# A helical minibinder against a DUF3299 protein

The surface we are looking at is made mostly of loops and strands, with aromatic and aliphatic side chains interspersed with charged ones. It belongs to a DUF3299 domain-containing protein from Betaproteobacteria, and our sequence may be just one domain of that protein. An 85-residue helical minibinder covers this patch.

Here is the target: MTTRRQVLRAGMLALGAPCAGIALAVDDAAPLRFADLYVGATFQEGVGAGPELKLSAKALALSGRRVTIVGFMDGILPRDGMYFMLIKEPSFLCPFHTVSFDWAGFVPIFVARPVEYVDGPVRVTGRFEAGRKTDEMGLVSHVRIYDAQLTRAR

And here is the starting binder: PTAKELIANADNYTAQEFLDAALELAEQDVSKEDLKEITKLLVQKLGPDNAIHQRLLEIAQATDDIEMIKQAIRSLGEEAERQAQ

Structure prediction before any mutation:
């Protein structure tokens, strides 16, 4: 009877080319852009009846996967540093004047470790979720990134 | 009404009645915690699926500056007035 050792050797050859099987252990996060998040108008809810907010096919397909996206940190940062809003446009003035009132202009980020404000473009990498969710603070999001890591993008 | 009374009886107010009370309270000596709760309830009444409302609530929840919380409430009032054209 062929022993489990022969299976392990074949399995170790597959793992011995771990670049083929396990070499993908390097986290190759999928690129995501703000323009990829939704289909159609995303900011008209402030003027009359706006259209239905529609997540893009790409956003839905990436839900549950690791993504990487470049944007700017909003100037409002909770004291614990475990959350920030990633925004499409830089925030140079008070939050009320620099906030994009467009769903496609912001993504909530939940970081793995506390962060401090970084001026300029940043790259966020983490687990992307798409779908409407309301948290305990009453905050609604349609996209969000968890377990996020932040690096300066330039 | 007081902030505590507004919060406790929120379901008894229309969106406009709640907004009017919230705007009045924003000019008074009300705790940050109560103003944050009022802002949350106000957005629920005005529509939580509105990006402007959501962003203003997020600012109010994230800050520890009471004047920013009051400004978020005032900005919600301005947006509600704009929508009511």
């Amino acid at each position: 009877m062929t022993t489990r050792r022969q299976v392990l050797r074949a399995g170790m050859l597959a793992l011995g080319a771990p670049c083929a099987g396990i070499a993908l252990a390097v986290d190759d996060a999928a690129p995501l852009r703000f323009a990829d998040l939704y289909v159609g108008a995303t900011f008209q809810e402030g003027v009359g009846a706006g259209p239905e907010l529609k997540l893009s096919a790409k956003a839905l397909a990436l839900s549950g996967r690791r993504v990487t996206i470049v944007g700017f940190m909003d100037g409002i940062l909770p004291r614990d540093g475990m959350y920030f809003m990633l925004i499409k446009e830089p925030s140079f003035l008070c939050p009320f004047h620099t906030v994009s009132f467009d769903w496609a202009g912001f993504v909530p980020i939940f970081v793995a470790r506390p962060v401090e404000y970084v001026d300029g473009p940043v790259r966020v990498t983490g687990r992307f979720e798409a779908g409407r969710k309301t948290d305990e603070m009453g905050l609604v999001s349609h996209v969000r990134i968890y377990d996020a890591q932040l690096t300066r993008a330039r | 009404p007081t902030a505590k009374e507004l919060i406790a009886n929120a379901d008894n107010y229309t969106a406009q009645e709640f907004l009017d009370a919230a705007l009045e309270l924003a000019e008074q000596d009300v705790s940050k915690e109560d103003l944050k709760e009022i802002t949350k309830l106000l957005v629920q009444k005005l529509g939580p699926d509105n990006a402007i409302h959501q962003r203003l609530l997020e600012i109010a929840q994230a800050t520890d500056d009471i004047e920013m919380i009051k400004q978020a409430i005032r900005s919600l009032g301005e947006e509600a007035e704009r929508q009511a054209q």

Every structure and every effect on binding comes from a prediction, not from a laboratory test. We compare each mutant with the working design, meaning the best one so far.

## The edges of the interface

We begin with D49E and M68Q together, which likely leave complex formation unaffected. In the binder's loop before helix 4, E49 keeps the salt bridge to the target's R132 and adds a hydrogen bond to its H142. On helix 5, Q68 still touches the target's F96 but loses its I76, and binder A51 leaves target D102. Gains and losses may cancel. We keep the starting design.

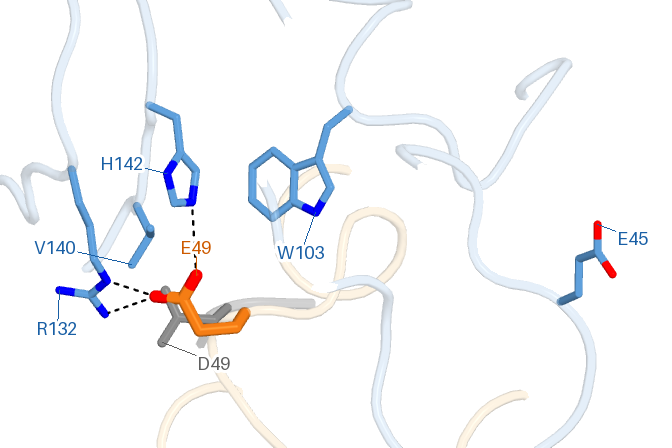
D49E near target R132 and H142, with the old side chain in gray, the new one in orange and target residues in blue. Only one of the repeated predictions is pictured each time, with dashes for its possible hydrogen bonds; some don't hold up in repeat predictions, and the text doesn't count them.

As for Q83E, this mutant is predicted to bind about as well as the working design. Binder Q83, on helix 5, only grazes the target's G46, and glutamate makes no lasting contact, so there seems little at stake. We leave it behind.

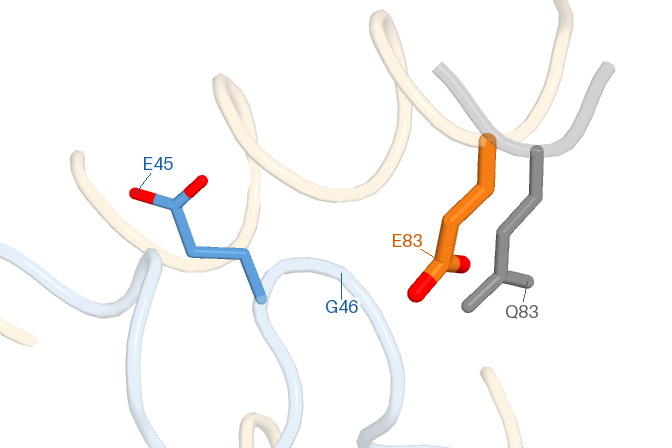
Q83E near target E45 and G46.

## Helix 4 and the target's loops and strands

Now R55Q with I59L: a far worse binder, by prediction. In the working design, R55 forms a salt bridge with the target's D74 and lies against its F101, while I59 rests on target P95 and F96. The mutant cannot be placed reliably on the target, and this pair alone cannot tell us which substitution is responsible.

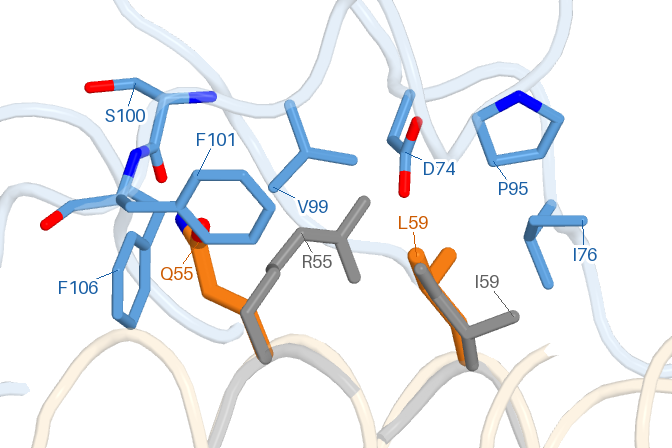
R55Q and I59L, laid onto the earlier design's pose, near target D74, P95 and F101.

With L57S, the predicted interaction suffers. Binder L57 lies over the target's strand residues G138 and L139, whereas serine only brushes L139. Binder K40 also loses target G138, and binder Q61 loses target M137. A small polar side chain probably leaves this nonpolar spot poorly covered.

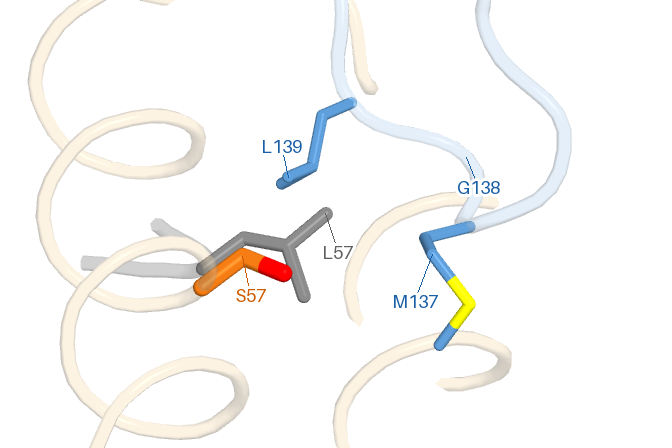
L57S beside target M137, G138 and L139.

L57E likely disfavors complex formation, and by a large margin. No dependable pose emerges. Glutamate would put a charge where leucine meets the target's G138 and L139, with no obvious partner to offset the loss of water. Both results suggest a need for a nonpolar side chain, and leucine stays.

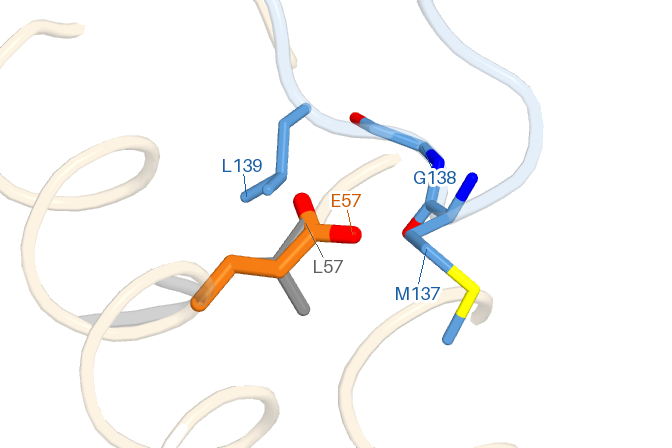
L57E, laid onto the earlier design's pose, beside target M137, G138 and L139.

Take R55Q by itself: it is expected to bind far more loosely. Again the binder's position is uncertain. Glutamine is shorter than arginine and neutral, so it cannot make the salt bridge to the target's D74, a plausible cause. This substitution is enough to account for the earlier double mutant, leaving I59L unjudged.

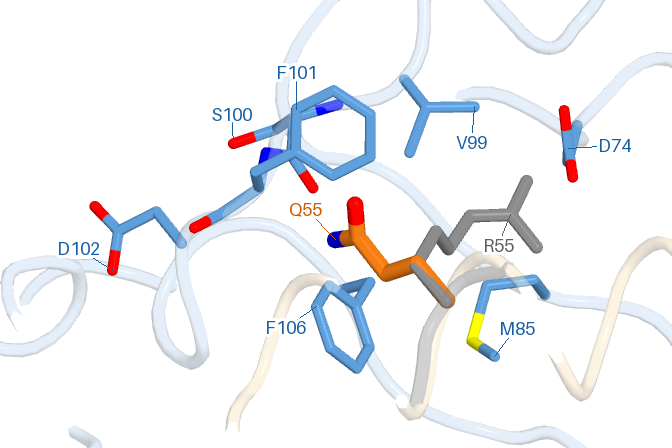
R55Q, laid onto the earlier design's pose, near target D74 and F101.

Next, L56Y: a better predicted binder. Leucine and tyrosine both contact the target's F96, so the partner is unchanged. An aromatic ring may simply offer that phenylalanine a broader face. This mutant becomes the working design.

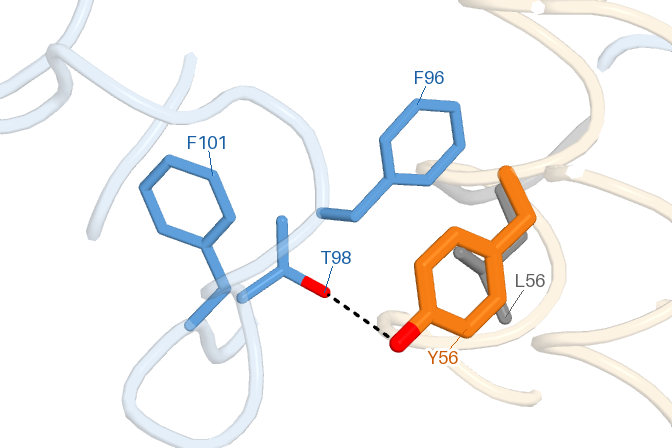
L56Y beside target F96, T98 and F101.

## The target's strand and the flanks of helix 4

With K40R, the modelled interaction suffers. From helix 3, lysine donates a hydrogen bond to the backbone of the target's E136 and leans on its M137 and G138. Arginine keeps the leaning contacts but loses the bond. Elsewhere, binder D64 no longer nestles against target R79. Either loss might contribute, and we keep lysine.

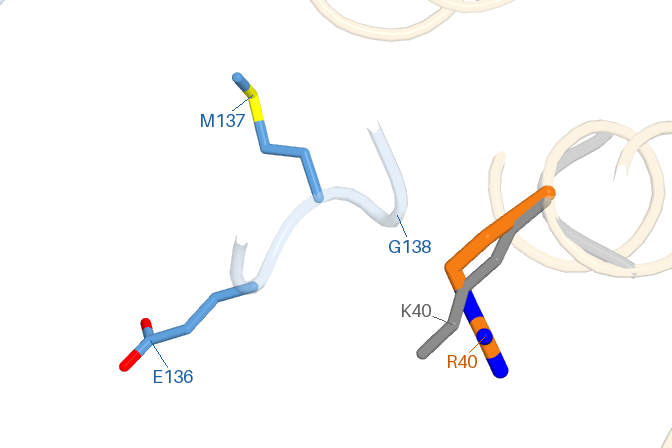
K40R beside target E136, M137 and G138.

Q54R likely disfavors complex formation, strongly. Binder Q54, on helix 4, fits against the target's W103, L139 and V140 and hydrogen-bonds to the V140 backbone. With arginine, no convincing complex appears. A longer, charged side chain probably cannot reproduce that close fit.

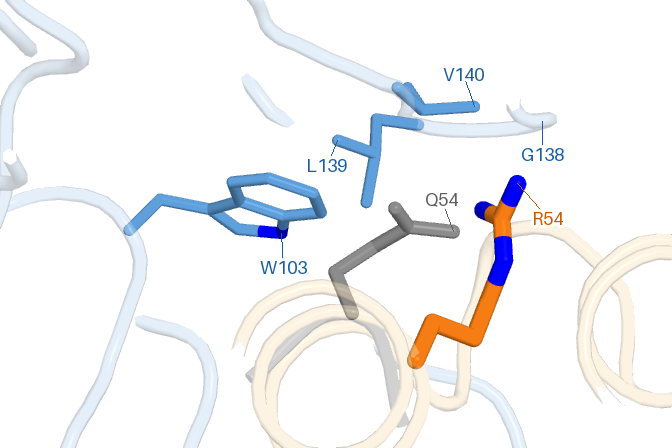
Q54R, laid onto the earlier design's pose, among target W103, G138, L139 and V140.

Turning to S75I, we get much looser predicted binding. Serine, on helix 5, is at the limit of contact with the target's F96. Isoleucine presses against it, but binder A62 loses target P78. Perhaps the added bulk shifts the binder; an extra hydrophobic contact is not automatically a gain.

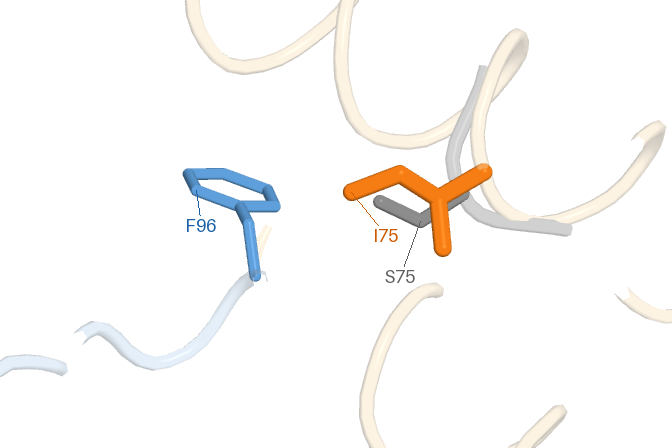
S75I beside target F96.

P48L: a far worse binder in the model. This proline, in the loop before helix 4, just skims the target's W103, R132 and V140, and leucine holds no stable contact. Binder Q54 loses target L139, binder K32 approaches the likewise positive target R79, and binder N50 gains a hydrogen bond to target Q44. Proline's rigidity may help shape the loop, and we retain it.

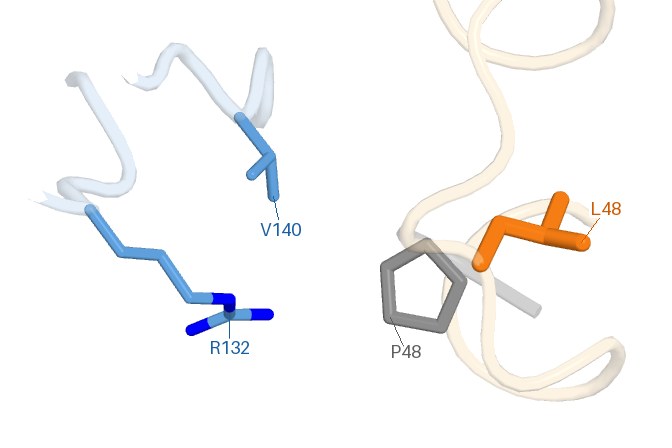
P48L near target R132 and V140.

With H53Y, the predicted interaction benefits. Neither histidine nor tyrosine at this helix 4 position makes lasting contact with the target. However, binder Q54 gains a hydrogen bond to the backbone of target G138, and binder Q61 gains one to that of target M137. The effect looks indirect, perhaps through how the helix sits. We carry Y53 forward alongside Y56.

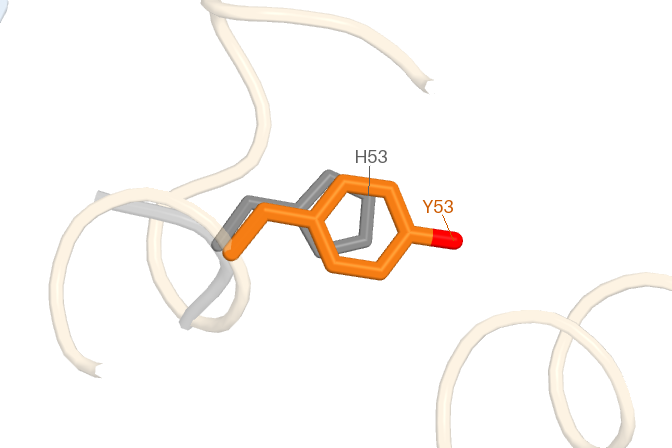
H53Y, with no target residue close enough to be drawn.

## Across helix 4 and its neighbors

E58V likely leaves complex formation unaffected. Binder E58 lies against the target's Y83, M85 and L139, close to the negative charge of its D74. Valine removes that repulsion but no longer reaches Y83, so the two effects may offset each other. The working design stands.

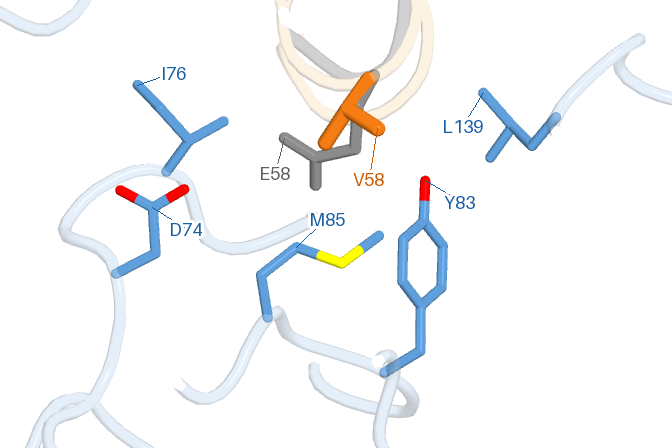
E58V among target D74, I76, Y83, M85 and L139.

Consider L57M with D64E: this mutant is predicted to bind more loosely. Methionine still covers the target's G138 and L139, but E64, in the loop after helix 4, loses the salt bridge to its R79. Binder K40, Q54 and Q61 lose their hydrogen bonds to the backbone of target E136, G138 and M137 respectively, although binder A51 picks up target F106. We cannot divide the blame between the substitutions, and we take neither.

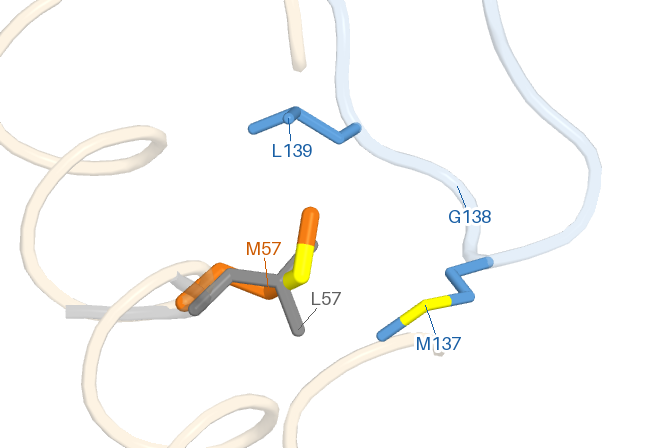
L57M beside target M137, G138 and L139.

K40R again, now with Y53 present: essentially no change in predicted binding. As before, arginine touches the target's M137 and G138 and gives up the bond to its E136 backbone. Losing that bond is therefore not always costly. Perhaps the bonds gained with Y53 compensate, but arginine brings no advantage, so lysine stays.

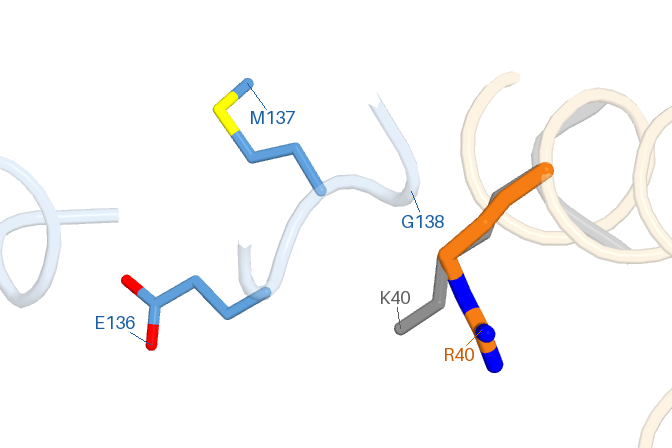
K40R in the Y53 background, beside target E136, M137 and G138.

With P48L in this same background, the computed interaction suffers badly. Leucine now settles against the target's V140, which proline only skims, and binder A51 gains target F106. Yet binder Q54 and Q61 lose their bonds to the backbone of target G138 and M137. Both P48L mutants disturb Q54, which suggests that proline helps position helix 4.

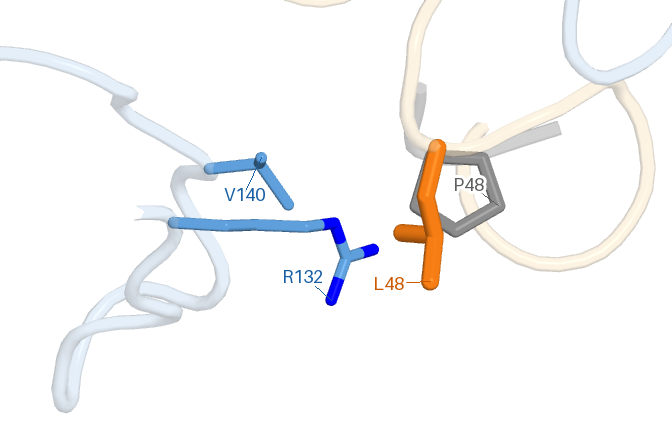
P48L in the Y53 background, near target R132 and V140.

E58F with Q71R likely favors complex formation. Phenylalanine removes the negative charge near the target's D74, keeps contact with its Y83, M85 and L139, and extends to its I76. On helix 5, R71 touches target F96, as glutamine does, and binder R55 gains a hydrogen bond to the backbone of target P95. Filling a hydrophobic patch that valine only partly covers is an appealing explanation, but neither substitution is tested alone. We keep both.

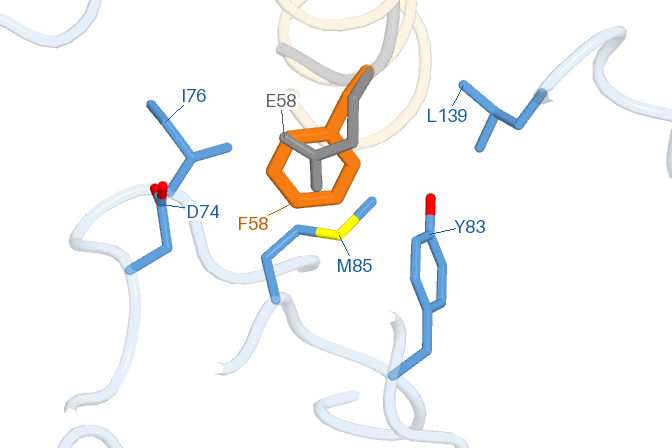
E58F among target D74, I76, Y83, M85 and L139.

## What this surface wants

The best design overall carries H53Y, L56Y, E58F and Q71R. It is predicted to bind far better than the starting design, and its interface is modelled with confidence.

Here is its sequence: PTAKELIANADNYTAQEFLDAALELAEQDVSKEDLKEITKLLVQKLGPDNAIYQRYLFIAQATDDIEMIKRAIRSLGEEAERQAQ

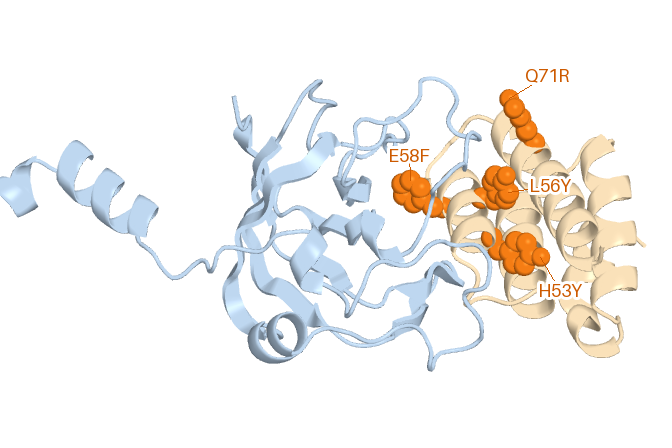
The final complex, with the target in pale blue, the binder in pale orange and side chains that differ from the start as orange spheres.

The predictions favor an interface carried by binder helix 4. They prefer glutamine at 54, bonded to the target's strand backbone, arginine at 55, paired with target D74, and leucine at 57, over target G138 and L139. They favor tyrosine at 56, against target F96 and T98, and tyrosine at 53, apparently as indirect support. Phenylalanine at 58 suits the target's hydrophobic patch, though the evidence comes only in combination with R71.

Around that core, the favored design keeps P48 in the loop, K40 and Q61 along the target's backbone, and aspartates at 49 and 64 facing target R132 and R79. Binder position 83 seems to matter little. The predictions argue against serine or glutamate at 57, glutamine at 55, arginine at 54, isoleucine at 75 and leucine at 48, and they suggest caution with any new contact that disturbs the existing ones.